The target is a CRISPR-associated protein from Parabacteroides.

Target sequence: MFINLSNHPSTNWSEKQLADARQYGDIVEYPFPDIPATEGEGYVASLSMEYAHEIIERYDPSEDVVHIMGEMCFSFALVRLLRKSGFVCVASTSERIVKEDRPGHKEVFFNFIRFRQYGFL

Starting nanobody, numbered sequentially rather than by an antibody scheme: EVQLLESGGGEVQPGGSLRLSCAASGFTDSDAFMHWYRQAPGKQREWVSTIYDGDITFYAESVKGRFTISRDNAKNTLYLQMSSLRAEDTAVYYCARAQDGIFIRLVWGQGTLVTVKP

All structures and binding changes here are computed predictions, not measurements.

The first variant changes I to V at position 104 of the binder's CDR3, where I104 rests against target R83 and G86. Would you keep it or drop it?

Result: Keep it; predicted binding improves, and this variant becomes the baseline. V104 retains both contacts, reaches target V88 and makes a backbone hydrogen bond to target Q117. The shorter side chain probably lets the loop settle closer.

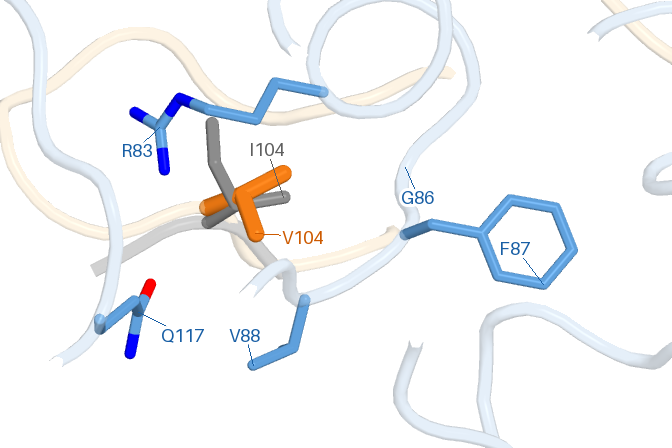
I to V at position 104, with the old side chain gray, the new one orange, and target R83, G86, V88 and Q117 blue. These views use one predicted model apiece and draw its polar contacts as dashes; the text counts only contacts that most of the models share.

Binder D31 in CDR1 forms salt bridges with target R80 and K84, while F103 in CDR3 lies against target Q117. How would you characterise the effect of D to N at position 31 with F to Q at position 103?

Result: Very unfavourable; predicted binding falls sharply, and no reliable bound structure emerges. Losing the charge, the aromatic ring or both could be responsible.

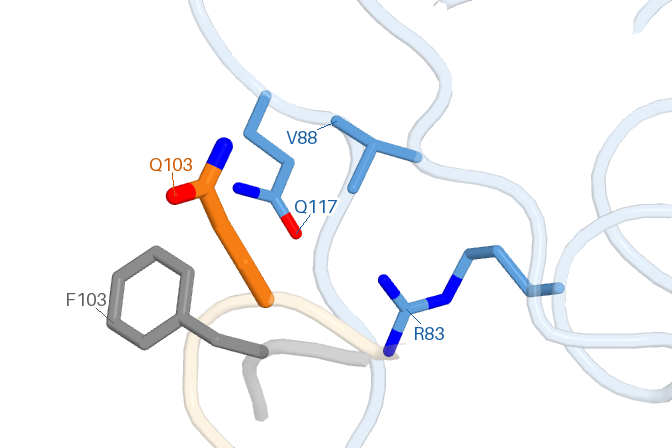
F to Q at position 103, overlaid on the baseline pose near target R83, V88 and Q117.

Binder F33 in CDR1 contacts target I56, L81, K84 and S85, and G101 in CDR3 makes a backbone hydrogen bond to target R83. If F to Q at position 33 and G to I at position 101 were the only differences from the baseline, would binding remain the same?

Result: No, it is predicted to decrease greatly, and the binder's placement becomes uncertain. Glutamine may cover the hydrophobic patch poorly, or isoleucine may crowd the loop; the two effects cannot be separated.

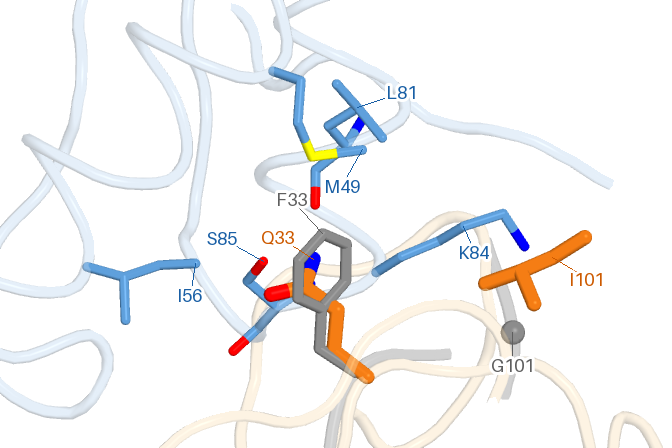
F to Q at position 33 and G to I at position 101, overlaid on the baseline pose near target I56, L81, K84 and S85.

Binder F58 in CDR2 sits against M49 and H53 on a target helix. Is binding enhanced by F to L at position 58?

Result: No, predicted binding is essentially unaltered, so the baseline stays. L58 touches target H53 and I56, while binder Y52 trades its contact with target M49 for a hydrogen bond to H53. A nonaromatic hydrophobic side chain seems sufficient here.

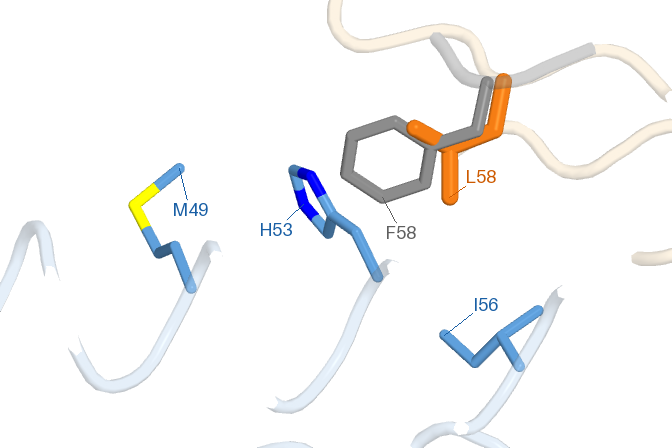
F to L at position 58, beside target M49, H53 and I56.

Consider F to Q at position 103 alone, replacing the ring that meets target Q117. Does it raise, lower or preserve binding?

Result: It lowers predicted binding severely, leaving no dependable pose. This mutation is therefore damaging even with binder D31 intact, probably because a flexible, polar amide cannot replace the ring's broad packing surface.

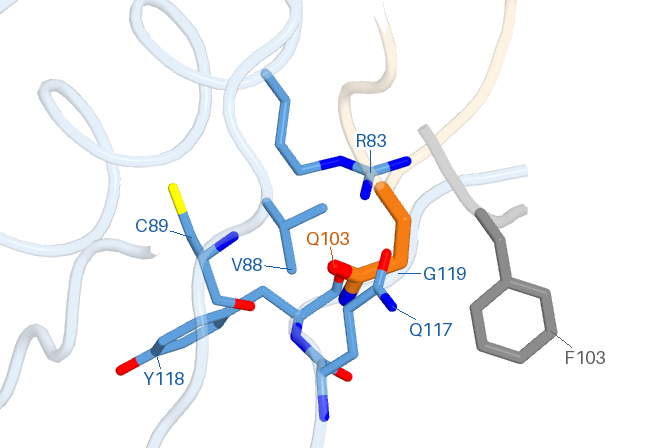
F to Q at position 103, overlaid on the baseline pose near target R83, V88, Q117 and Y118.

Binder D31 pairs with target R80 and K84, and I102 in CDR3 leans on target L121. Where does D to N at position 31 with I to P at position 102 belong: stronger binder, weaker binder or no change?

Result: A much weaker binder in the prediction, with no trustworthy placement. Removing the salt bridges, constraining the loop with proline, or both may explain it.

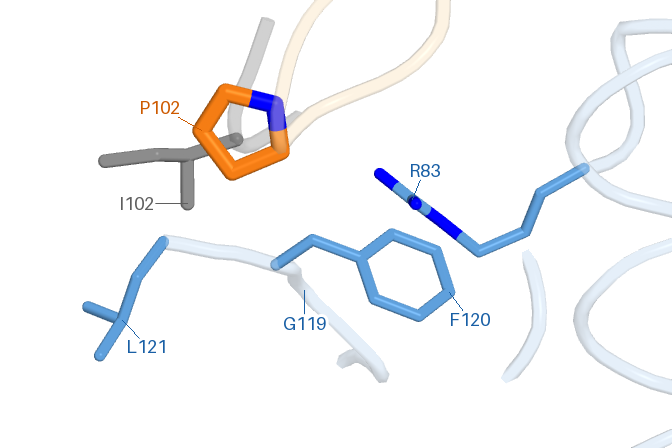
I to P at position 102, near target R83, F120 and L121.

In the binder's CDR2, Y52 touches target M49 and L81, and F58 touches target M49 and H53. Would you keep or drop Y to L at position 52 with F to L at position 58?

Result: Keep it; modelled binding improves, and both leucines join the baseline. Both contact target M49, and L58 also holds H53. Binder D53 replaces D31 as the partner of target R80, binder H35 hydrogen bonds to the backbone of target K84, and binder W47 reaches target H53. Binder F33 loses target I56 and S85. Smaller side chains may let the interface reseat, although L52 is not tested alone.

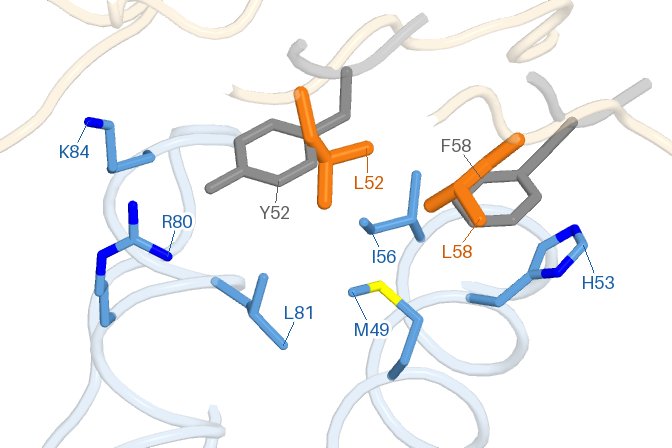
Y to L at position 52 and F to L at position 58, with target M49, H53, R80 and L81.

Binder D31 now makes a backbone hydrogen bond to target K84, and F103 only grazes target R83 and Q117. On this baseline, what is the effect of D to N at position 31 with F to Q at position 103?

Result: Strongly unfavourable; computed binding suffers, and the complex cannot be modelled with confidence. The earlier single mutation points to the loss of F103, though its light contacts do not explain so large a drop.

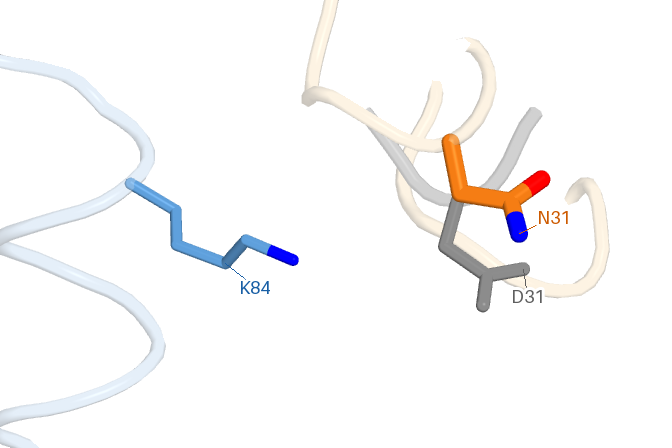
D to N at position 31, beside target K84.

Binder D31 and I102 make backbone hydrogen bonds to target K84 and R83, respectively. With D to N at position 31 and I to P at position 102, would binding match the current baseline?

Result: Yes, it is expected to stay about the same, and neither mutation is adopted. N31 brushes target K84, and P102 brushes target R83 and F120. Binder H35 and A98 lose contacts with target K84, and binder G101 loses its bond to target R83. This previously damaging pair may be tolerated because binder D53 now supplies the salt bridge to target R80.

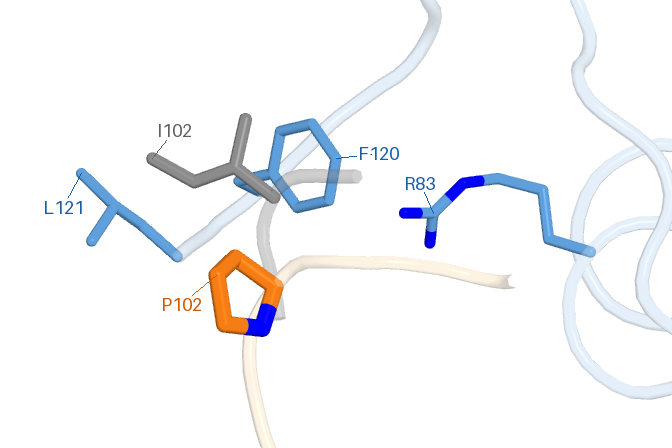
I to P at position 102, with target R83, F120 and L121.

Binder F33 contacts target L81 and K84, binder D53 pairs with target R80, and binder V104 nestles against target R83, G86 and V88. Is binding enhanced by combining F to V at position 33, D to R at position 53 and V to Y at position 104?

Result: No, predicted binding is greatly diminished, with no credible pose. Each mutation is a plausible cause: V33 offers less packing surface, R53 faces another positive charge, and Y104 may be too bulky.

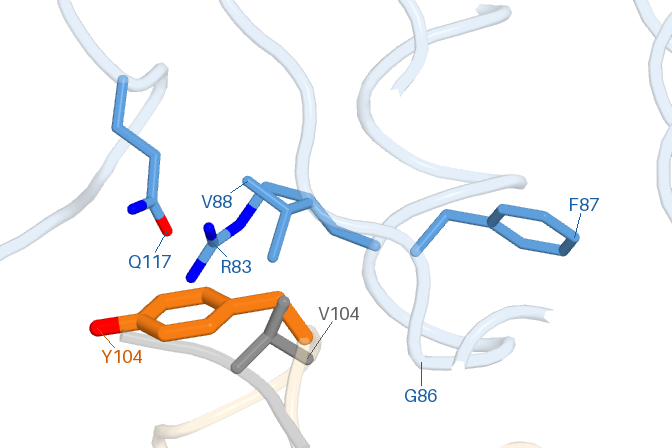
V to Y at position 104, overlaid on the baseline pose near target R83, G86 and V88.

Consider D to N at position 31 with Y to K at position 59 in CDR2. The old residues make backbone hydrogen bonds to target K84 and H53, respectively. Does this raise, lower or preserve binding?

Result: It preserves predicted binding, and the baseline stands. N31 only skims target K84, while K59 keeps the bond to target H53, presumably because a backbone bond depends little on the side chain.

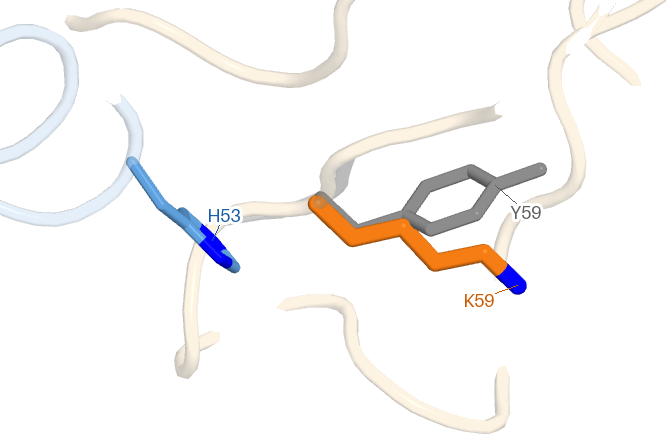
Y to K at position 59, beside target H53.

Binder D31 bonds to target K84, binder D53 pairs with target R80, and binder F103 lightly meets target R83 and Q117. Do D to N at position 31, D to E at position 53 and F to Q at position 103 together give a stronger binder, a weaker binder or no change?

Result: A far weaker predicted binder, whose position is unresolved. Every variant carrying Q103 fares this way, so this says little about E53.

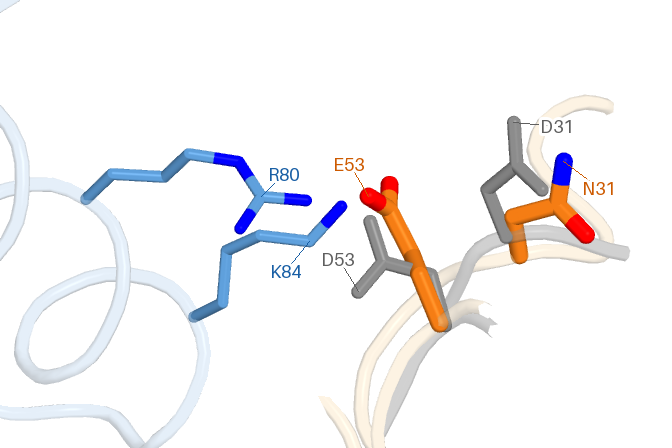
D to E at position 53 and D to N at position 31, overlaid on the baseline pose near target R80 and K84.

Take just D to N at position 31 and D to E at position 53, where the aspartates engage target K84 and R80, respectively. Would you keep this variant or drop it?

Result: Drop it; predicted binding suffers, although E53 forms salt bridges with both target R80 and K84. N31 scarcely reaches K84, and binder Y37 gains target P61. Binder H35, A98 and G101 lose contacts, but the same losses occur in a neutral variant, so they do not explain the decline. Since N31 is tolerated elsewhere on this baseline, glutamate's extra length is the likelier cause.

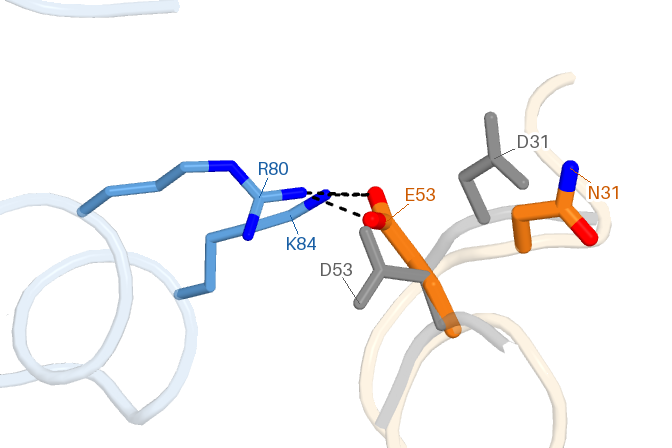
D to E at position 53 and D to N at position 31, with target R80 and K84.

Binder Y59 makes a backbone hydrogen bond to target H53. How would you characterise Y to K at position 59 alone?

Result: Neutral; computed binding is about the same, and the baseline keeps Y59. The bond persists with lysine, suggesting that the ring contributes little.

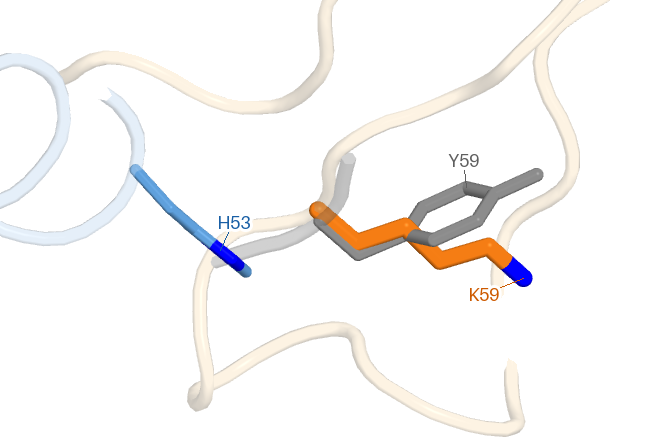
Y to K at position 59, near target H53.

Binder I102 makes a backbone hydrogen bond to target R83. If I to P at position 102 were the only mutation, would binding remain the same?

Result: Yes, the prediction hardly moves, and the baseline is retained. P102 lightly touches target R83, Q117 and F120, while the backbone bonds from binder positions 101 and 102 to R83 disappear. Proline's rigidity may offset those losses.

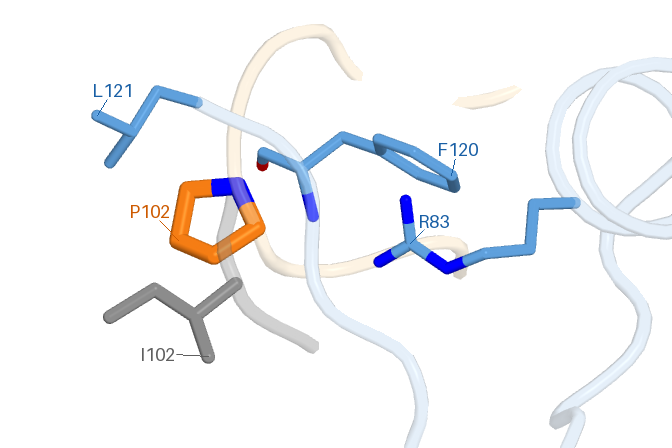
I to P at position 102, beside target R83, F120 and L121.

Binder Y59 and I102 make backbone bonds to target H53 and R83, while Q99 in CDR3 has no consistent target contact. Is binding enhanced by Y to K at position 59, Q to I at position 99 and I to P at position 102 together?

Result: Yes, predicted binding is enhanced, and all three enter the baseline. K59 keeps its bond, I99 grazes target L121, and P102 makes a backbone hydrogen bond to target Q117, while binder G101 releases target R83. K59 and P102 are each neutral alone, so I99 or the combination may favor a better loop shape.

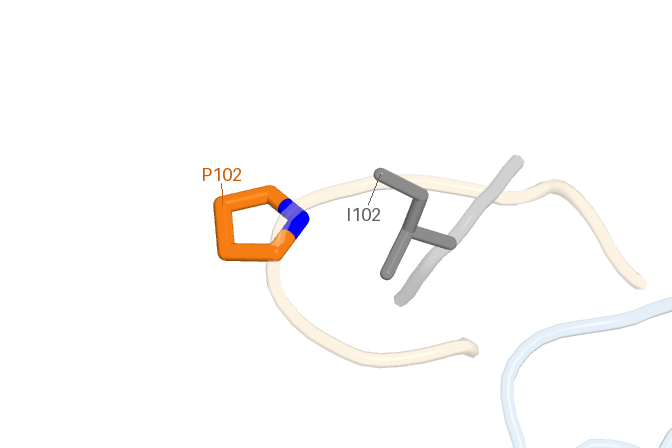
I to P at position 102, with the previous binder overlaid on the new pose and no target residue near enough to draw.

Binder L52 contacts target M49, L58 contacts target M49 and H53, and K59 makes a backbone bond to target H53. Consider L to F at position 52, L to F at position 58 and K to Y at position 59. Do they raise, lower or preserve binding?

Result: They lower predicted binding greatly. F52 touches target L81 instead of M49, while F58 and Y59 keep the existing contacts. Binder P102 loses its bond to target Q117, though binder D31 and D100 gain salt bridges with target K84 and binder Y37 meets target P61. Single swaps at 58 and 59 are neutral on earlier baselines, so the ring at 52 may be displacing the interface.

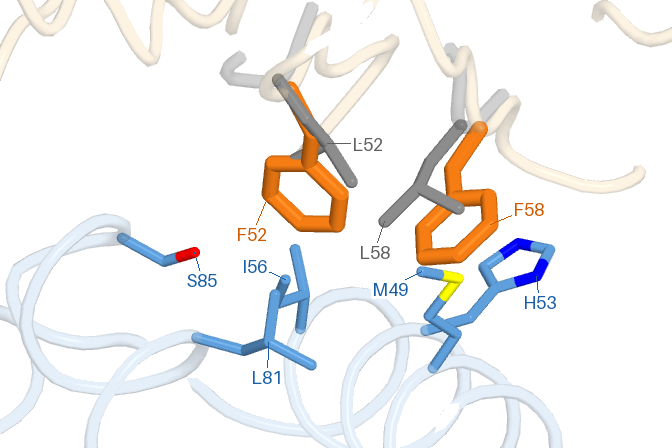
L to F at positions 52 and 58, with target M49, H53, I56 and L81.

The best design carries L52, L58, K59, I99, P102 and V104, and is predicted to bind far better than the start, with a confidently modelled interface.

Final sequence: EVQLLESGGGEVQPGGSLRLSCAASGFTDSDAFMHWYRQAPGKQREWVSTILDGDITLKAESVKGRFTISRDNAKNTLYLQMSSLRAEDTAVYYCARAIDGPFVRLVWGQGTLVTVKP

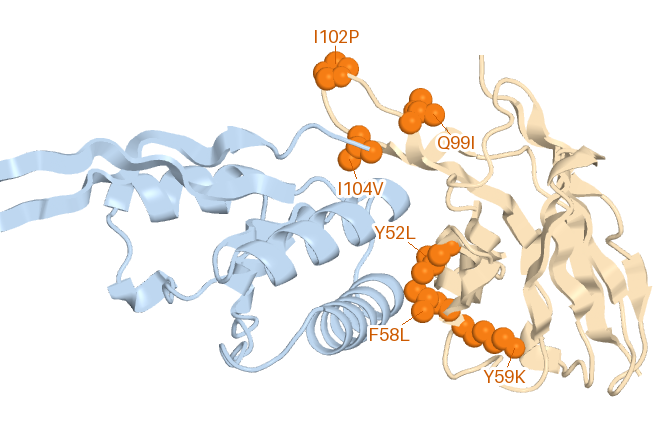
The final complex, with the target pale blue, the binder pale orange and side chains that differ from the start as orange spheres.

The predictions favor a binder that covers the target's helices with well-sized hydrophobic side chains: L52 and L58 over target M49 and H53, W47 against target H53, I56 and E57, and F33 on target L81 and K84. In CDR3, they favor the ring of F103 against target V88 and Q117, and compact V104 beside target R83, G86 and V88. Complementary charges complete the interface, with binder D53, D100 and R45 pairing with target R80, R83 and D60, respectively.

Binder position 59 accepts tyrosine or lysine, while tolerance at 31 and 102 appears to depend on the surrounding design. The clearest thing to avoid is glutamine at 103. With less certainty, because the mutations come in groups, the predictions also disfavor a ring at 52, smaller residues at 33, a longer or positive side chain at 53, and added bulk at 101 or 104.